# Designing a helical minibinder for a Myxococcia DUF503 protein

The target is a DUF503 domain-containing protein from Myxococcia, or possibly one domain of it.

Target sequence: MIVGVLRVSLLCPEGDSLKGKRKIVQKIKERVRSKFNASVAEVGDNELWQRITLGISVVGNESPFVNSQLDRILDFIDQLYLARILDHAIELIPFGDGFDDDLGDPEW

The binding site spans the face of several strands, a neighbouring helix and loops that include an acidic tail. An 86-residue binder meets it with two helices.

Starting binder: DDDEEEEIEQQKQQVDTMFDIVSAFKRRVKRRLARDGDDEEARRQLRILNFLQALLNNAYDELDELEEELEEEERRRRRRRRRRRR

Predicted starting complex, target first:
């Protein structure tokens, strides 16, 4: 089992101050949740009203699949044209040898 | 809308499942660090798992707030209809 995490920083247009930012963030989160089997939320300290950091996670059995899903989510966000991507990071965590090393599963 | 509330509940269940996965991962990574404090891969994984746990906390809270907002709006619409009939 592989857990994939995508962190993406976005710049929202300043022309629509407080109201526009809230709408943009909610729309992005809603569309990602509706299109992908992923968990999505705002993360970090958003001191600037025009800057948003989103965290996104997916689970899968194989690293190529999880990477592909996160890449597709990133492209999807970019093609919404609601905010500008400033930065992103993808990290994968393999959970490959079971649950608990102290109890140890037989390899059979 | 009832469909929206069901969708939110399903997403909250997904977040709960991810909480269980993250918790199991963190216990394992913490054991690795207890055995070898210089395990840089385990340290990287713990940092990522802490970020993921904060993400999941925020996701659950945001879904819970949205659910409450939908219920509140429904109550207000019903009250306005009753007041107009009086």

All structures and effects described here come from computation, not experiment. Every substitution is in the binder, and each mutant is built from and compared with the best design so far.

## R44I+L52R+E62D

Problem: Binder Arg44 forms a salt bridge with target Glu91, Leu52 rests on target Val5, and Glu62 pairs with target Lys29 and Arg33. Is R44I+L52R+E62D expected to increase affinity?

Solution: No; a large decrease is expected, with no reliable binding mode. Burying arginine against valine may be costly, as may losing the Glu91 pairing.

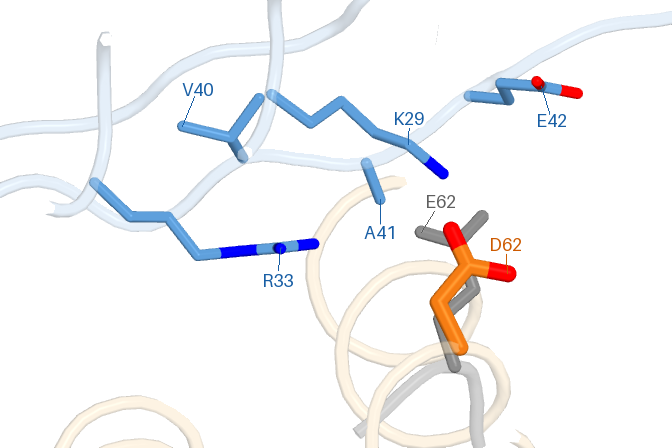
E62D laid onto the earlier pose near target Lys29, Arg33 and Glu42, with the old side chain gray, the new one orange and target residues blue. The close-ups each come from a single predicted structure, whose polar contacts are dashed; the text goes by what most predictions agree on, which may be fewer bonds.

## R31Q+L55E+E62A

Problem: Binder Arg31 pairs with target Asp100 and Asp102, Leu55 lies against target Ser39, Val43, Gly55 and Ile56, and Glu62 bridges to target Lys29 and Arg33. What happens to binding in R31Q+L55E+E62A?

Solution: It likely drops sharply, and the complex cannot be modelled with confidence. A charge in the largely nonpolar space around position 55 is one plausible cause.

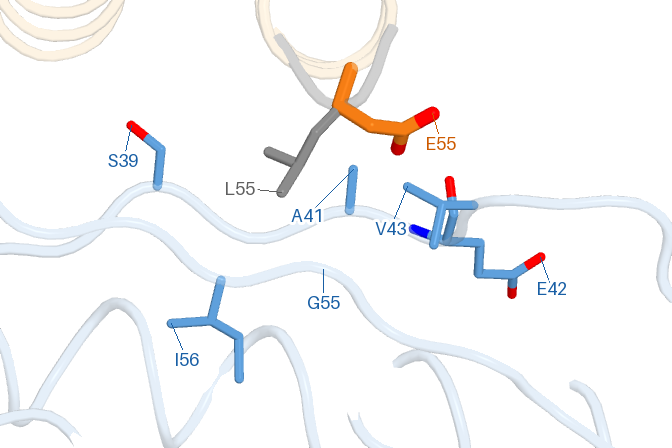
L55E laid onto the earlier pose near target Ser39, Val43, Gly55 and Ile56.

## Q14L+M18S+F51W

Problem: Binder Gln14 hydrogen-bonds to target Asn37, Met18 touches target Val3 and Val59, and Phe51 covers target Val5, Arg7 and Val43. Does Q14L+M18S+F51W weaken the interaction?

Solution: Yes, greatly, in the prediction, which finds no dependable fit. Serine may leave a gap, or tryptophan may crowd the strands.

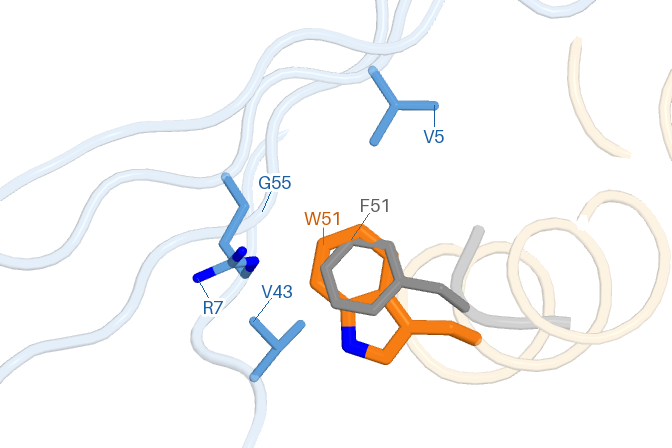
F51W beside target Val5, Arg7 and Val43.

## L52H

Problem: Binder Leu52, in the second helix, sits against target Val5. Is L52H expected to increase affinity?

Solution: No; a large decrease is expected. This substitution alone leaves the binder without a convincing placement, suggesting that a polar ring suits this spot much less than an aliphatic side chain.

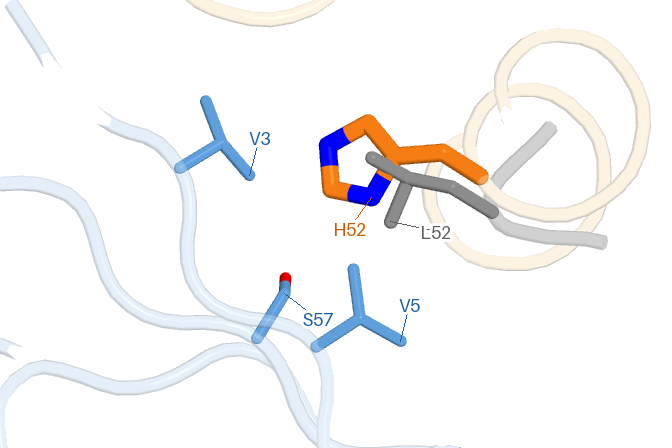
L52H beside target Val3, Val5 and Ser57.

## R31K

Problem: Binder Arg31, in the first helix, forms salt bridges with target Asp100 and Asp102. What happens to binding in R31K?

Solution: It likely stays put, and Arg31 is retained. Lysine pairs with target Asp105 instead, so the acidic tail seems to offer interchangeable partners for a positive charge.

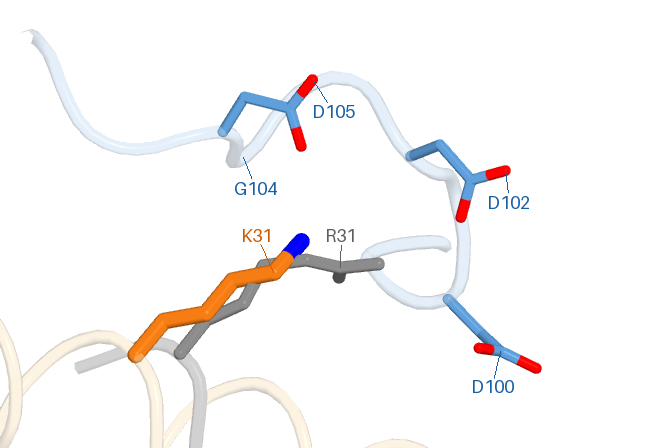
R31K near target Asp100, Asp102 and Asp105.

## A54E

Problem: Binder Ala54, in the second helix, makes no lasting contact with the target. Does A54E weaken the interaction?

Solution: No, the interaction is predicted to tighten, and this becomes the best design so far. Glutamate reaches target Val43 and hydrogen-bonds to the Gly44 backbone. Its extra length apparently extends the interface enough to offset a lost salt bridge between binder Arg31 and target Asp100.

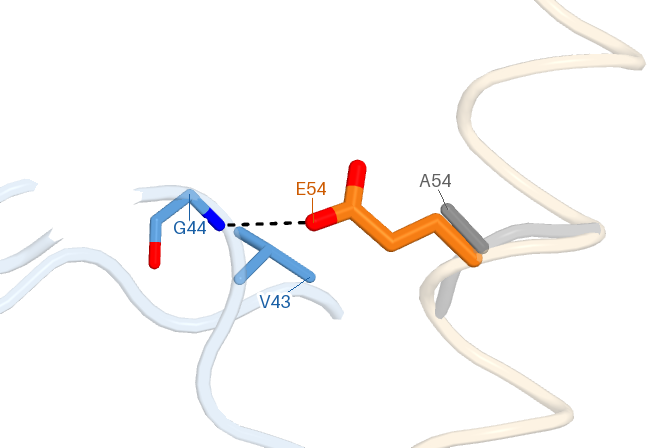
A54E beside target Val43 and Gly44.

## Q45F+F51W

Problem: Binder Gln45 leans on target Ile93, while Phe51 covers target Val5, Arg7, Val43 and Gly55. Is Q45F+F51W expected to increase affinity?

Solution: No; a large decrease is expected, and the binding mode becomes uncertain. Both side chains grow, so either could hold the helix away from the strands.

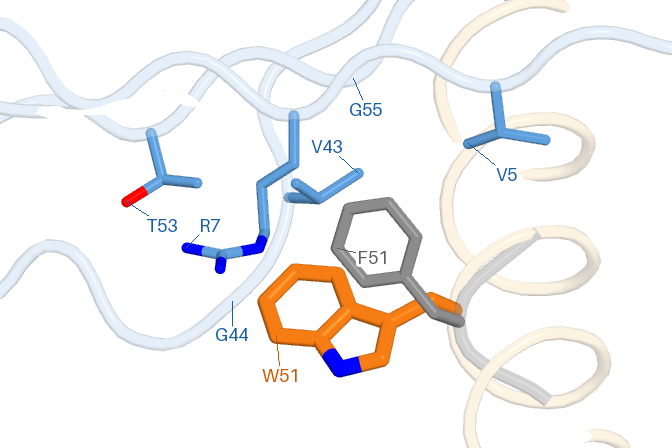
F51W near target Val5, Arg7, Val43 and Gly55.

## L52Y+N58I

Problem: Binder Leu52 contacts target Val5, and Asn58 hydrogen-bonds to the backbone of target Glu42. What happens to binding in L52Y+N58I?

Solution: It likely falls steeply, with no trustworthy complex. Isoleucine's side chain cannot make that hydrogen bond, and tyrosine, like histidine, may fit poorly in leucine's place.

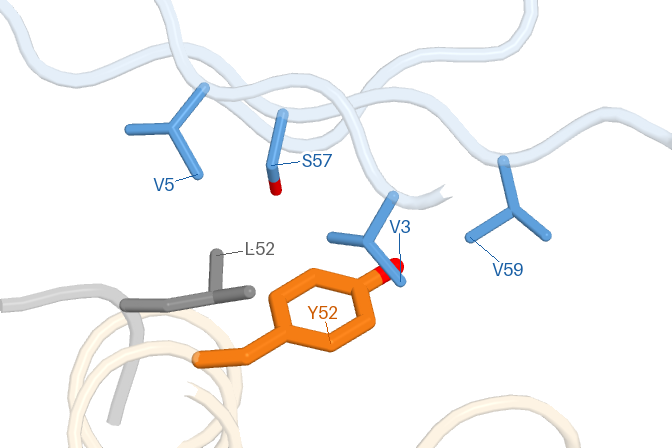
L52Y beside target Val3, Val5, Ser57 and Val59.

## Q11G+R28M

Problem: Binder Gln11 lies against target Arg33, and Arg28 grazes target Gly96 and Phe99. Does Q11G+R28M weaken the interaction?

Solution: Yes, it is predicted to weaken greatly. Neither new residue keeps a steady contact. Glycine may also destabilize the first helix, while methionine removes a positive charge near the acidic tail.

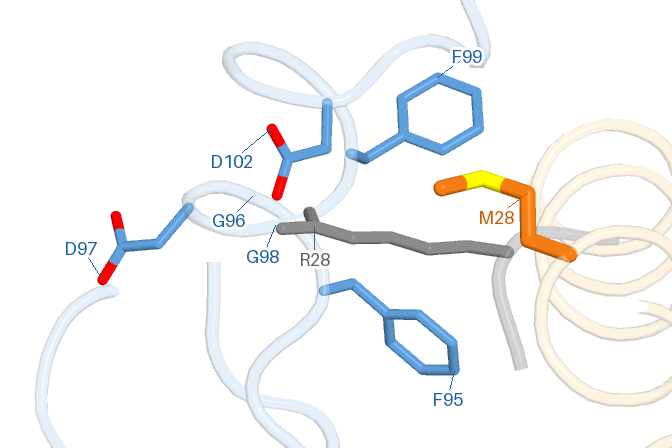
R28M near target Phe95, Gly96 and Phe99.

## I21M+F25W+L66T

Problem: Binder Ile21 brushes target Met1, Phe25 meets target Phe95 and Phe99, and Leu66 skims target Gln26 and Arg33. Is I21M+F25W+L66T expected to increase affinity?

Solution: No; little change is expected, and the mutant is set aside. Met21 contacts target Met1 and Phe95, Trp25 contacts target Phe95, Gly96 and Asp100, and Thr66 loses touch. The loop region seems to accommodate different large hydrophobic groups.

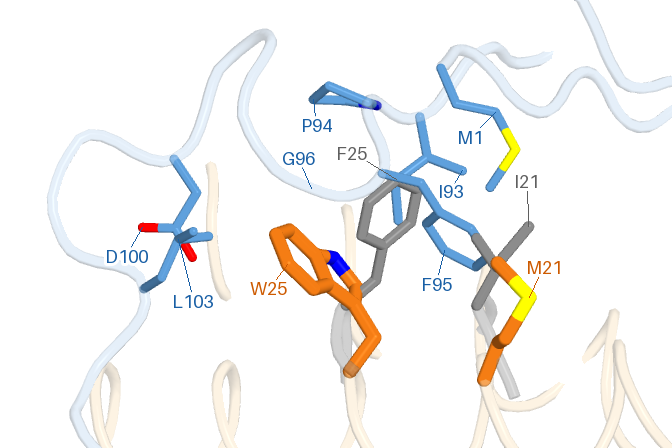
F25W and I21M near target Met1, Phe95, Gly96 and Asp100.

## Q14T+Q45M+F51M

Problem: Binder Gln14 hydrogen-bonds to target Asn37, Gln45 touches target Ile93, and Phe51 spans target Val5, Arg7, Val43 and Gly55. What happens to binding in Q14T+Q45M+F51M?

Solution: It likely goes far down, and no reliable arrangement emerges. Methionine may be a poor replacement for the flat ring at 51, though that substitution is not isolated.

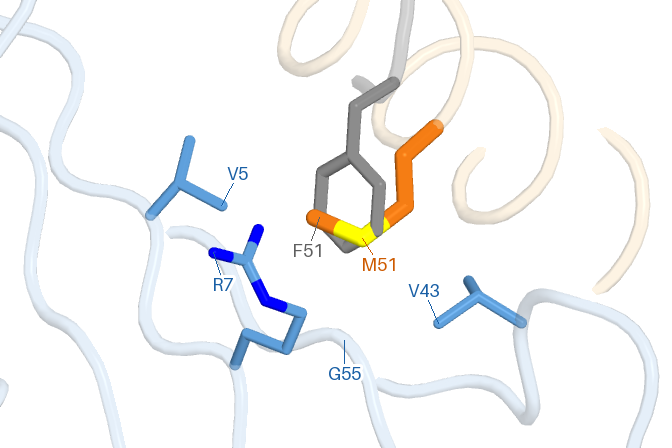
F51M beside target Val5, Arg7, Val43 and Gly55.

## R44Y+F51M+E54N

Problem: Binder Arg44 engages target Glu91 and the Leu92 backbone, Phe51 covers the patch around target Val5, and Glu54 reaches target Val43 and Gly44. Does R44Y+F51M+E54N weaken the interaction?

Solution: Yes, severely, according to the prediction, which cannot place the binder confidently. Giving up a salt bridge, a ring and some reach along one helix may be too much at once.

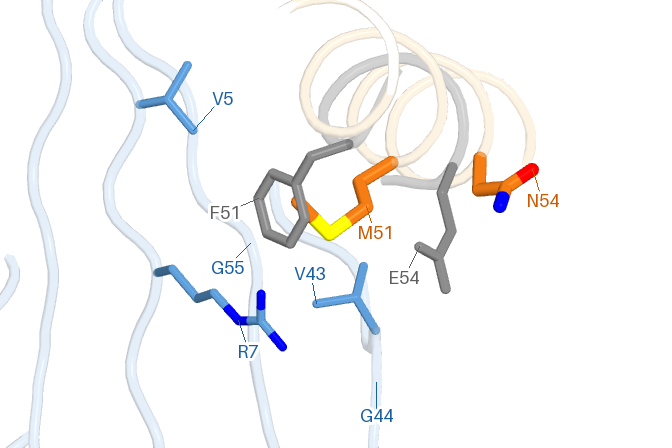
F51M and E54N near target Val5, Arg7, Val43 and Gly44.

## R44Y+Q45F+E62W

Problem: Binder Arg44 pairs with target Glu91, Gln45 contacts target Ile93, and Glu62 bonds to target Lys29, Arg33 and the Glu42 backbone. Is R44Y+Q45F+E62W expected to increase affinity?

Solution: No; a large decrease is expected, with no credible docking. Bulky aromatics probably cannot replace the polar interactions at either end of this stretch.

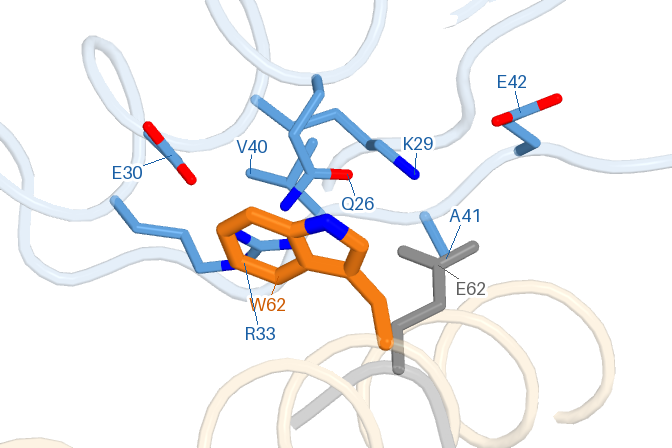
E62W laid onto the earlier pose near target Lys29, Arg33 and Glu42.

## L49N+A59I

Problem: Binder Leu49 rests against target Ile93, and Ala59 lightly touches target Val40 and Ala41. What happens to binding in L49N+A59I?

Solution: It likely plunges, leaving the complex ill-defined. Asparagine may spoil a hydrophobic contact, or isoleucine may need more room than alanine leaves.

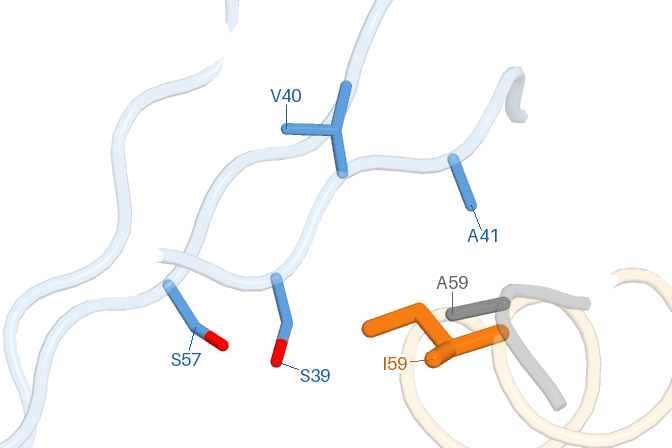
A59I beside target Ser39, Val40 and Ala41.

## M18Q+L55V+E62Q

Problem: Binder Met18 touches target Val3 and Val59, and Leu55 contacts target Ser39, Val43, Gly55 and Ile56. Glu62 pairs with target Lys29 and Arg33 but lies near the like-charged Glu42. Does M18Q+L55V+E62Q weaken the interaction?

Solution: No, it is predicted to tighten, and all three substitutions carry forward. Gln18 hydrogen-bonds to target Ser39 and Ser57, while Val55 still meets target Val43 and Gly55. Gln62 hydrogen-bonds to target Lys29 and the Glu42 backbone. Satisfying the serines and relieving charge repulsion may both help, although binder Glu54 loses its bond to target Gly44.

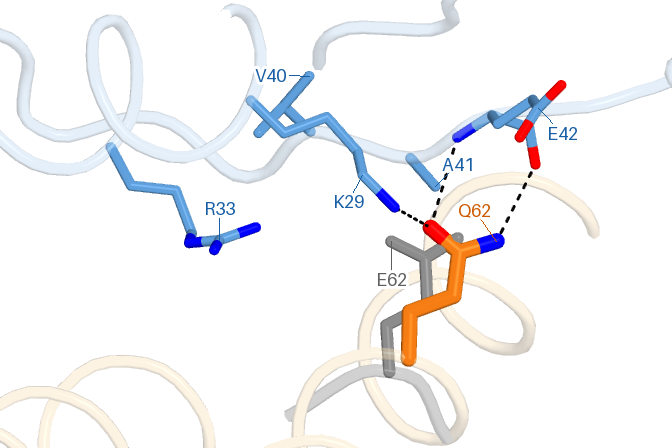
E62Q near target Lys29, Arg33, Ala41 and Glu42.

## R35F+E54V+L56I

Problem: Binder Arg35 has no steady partner, Glu54 now only brushes target Val43 and Gly44, and Leu56 grazes target Ser39 and Ser57. Is R35F+E54V+L56I expected to increase affinity?

Solution: No; a large decrease is expected. Val54 just reaches target Val43, Phe35 and Ile56 make no lasting contact, and binder Gln18 loses its packing against target Ser57. These small shifts hardly explain the drop, though valine and isoleucine are relatively poor helix formers.

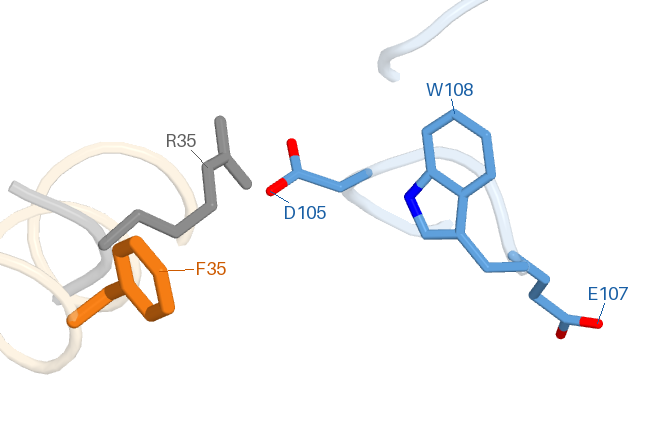
R35F near target Asp105, Glu107 and Trp108.

## Q10R+Q14I

Problem: Binder Gln10 makes no steady contact, while Gln14 touches target Asn37 and hydrogen-bonds to the Ala38 backbone. What happens to binding in Q10R+Q14I?

Solution: It likely goes up, making this the best design so far. Arg10 hydrogen-bonds to target Asn37 and the Arg33 backbone, and Ile14 stays against Asn37. Together they may secure the first helix at the end of the target's helix.

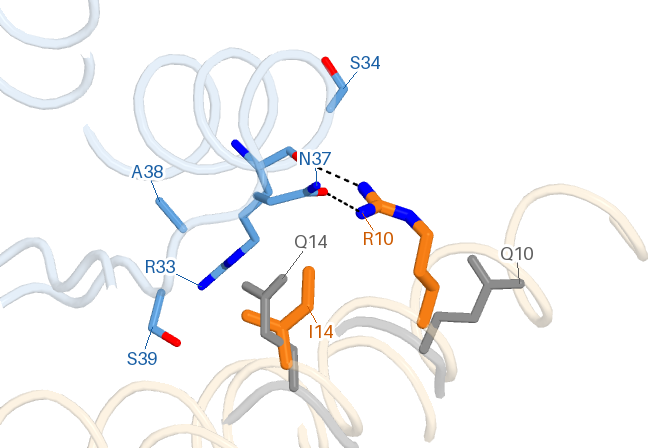
Q14I and Q10R near target Arg33, Asn37 and Ala38.

## F25A

Problem: Binder Phe25 now nestles among target Met1, Val3, Ile93, Pro94 and Phe95. Does F25A weaken the interaction?

Solution: Yes, weaker binding is predicted. Alanine retains only slight contact with target Phe95. Binder Ile21 now meets that ring too, but apparently cannot make up for the missing hydrophobic bulk.

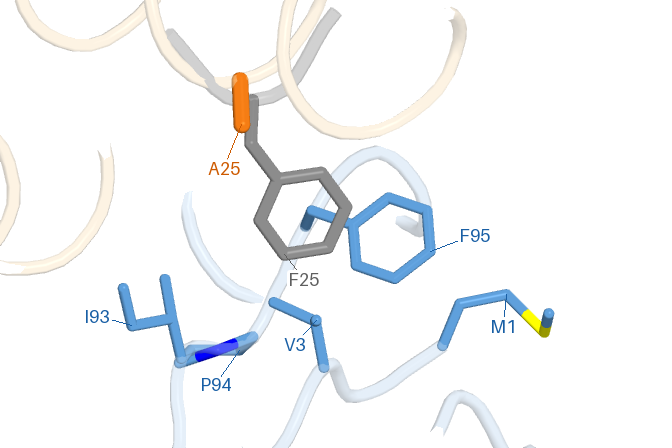
F25A near target Met1, Val3, Ile93, Pro94 and Phe95.

## K12F+Q45S

Problem: Binder Lys12 has no lasting target contact, and Gln45 lies against target Ile93. Is K12F+Q45S expected to increase affinity?

Solution: No; a decrease is expected. Phe12 finds no partner, and Ser45 scarcely reaches target Ile93. Serine may be too short, though an exposed phenylalanine could also contribute.

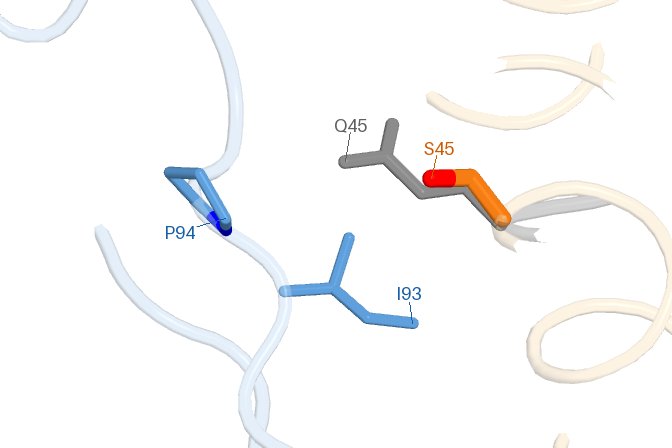
Q45S beside target Ile93 and Pro94.

## Q10R+Q14I+M18Q+A54E+L55V+E62Q

The best design overall carries these substitutions. It is predicted to bind far better than the starting binder, with a confidently modelled interface.

Final binder: DDDEEEEIERQKQIVDTQFDIVSAFKRRVKRRLARDGDDEEARRQLRILNFLQEVLNNAYDQLDELEEELEEEERRRRRRRRRRRR

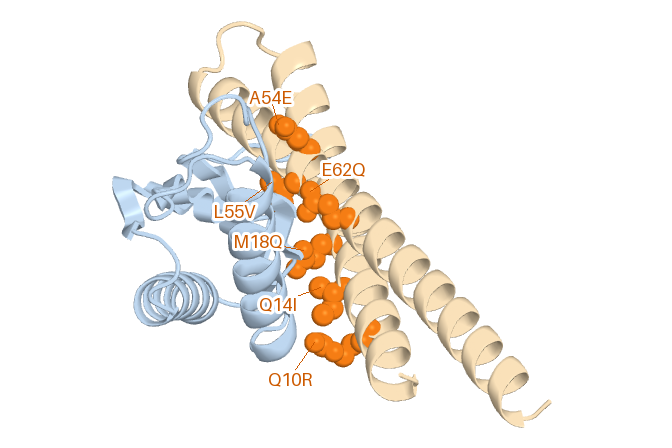
The final complex, with the target pale blue, the binder pale orange and side chains that differ from the start as orange spheres.

## What this target wants from a binder

The predictions favor a hydrophobic centre over the target's strands. Binder Ile48 and Leu49 cover target Ile93, while Phe51, Leu52 and Val55 cover the region around target Val5 and Val43. Position 25 needs a large ring near target Phe95. The clearest evidence concerns positions 52 and 25, where single substitutions to histidine and alanine, respectively, lower predicted binding.

Around that centre, the predictions favor polar side chains long enough to reach a partner. Binder Arg10 meets target Asn37 with Ile14 alongside, Gln18 meets the target's Ser39 and Ser57, and Arg44 pairs with target Glu91. Binder Asn58 and Gln62 bond to the target's Glu42 backbone. Glutamate is preferred over alanine at 54, and either arginine or lysine serves at 31.

They disfavor polar or aromatic replacements at 52 and a small residue at 25. Replacing Phe51, Arg44 or Gln45, placing a charge at 55 and putting glycine at 11 also look risky, but those substitutions appear only in combinations, so their individual costs remain uncertain.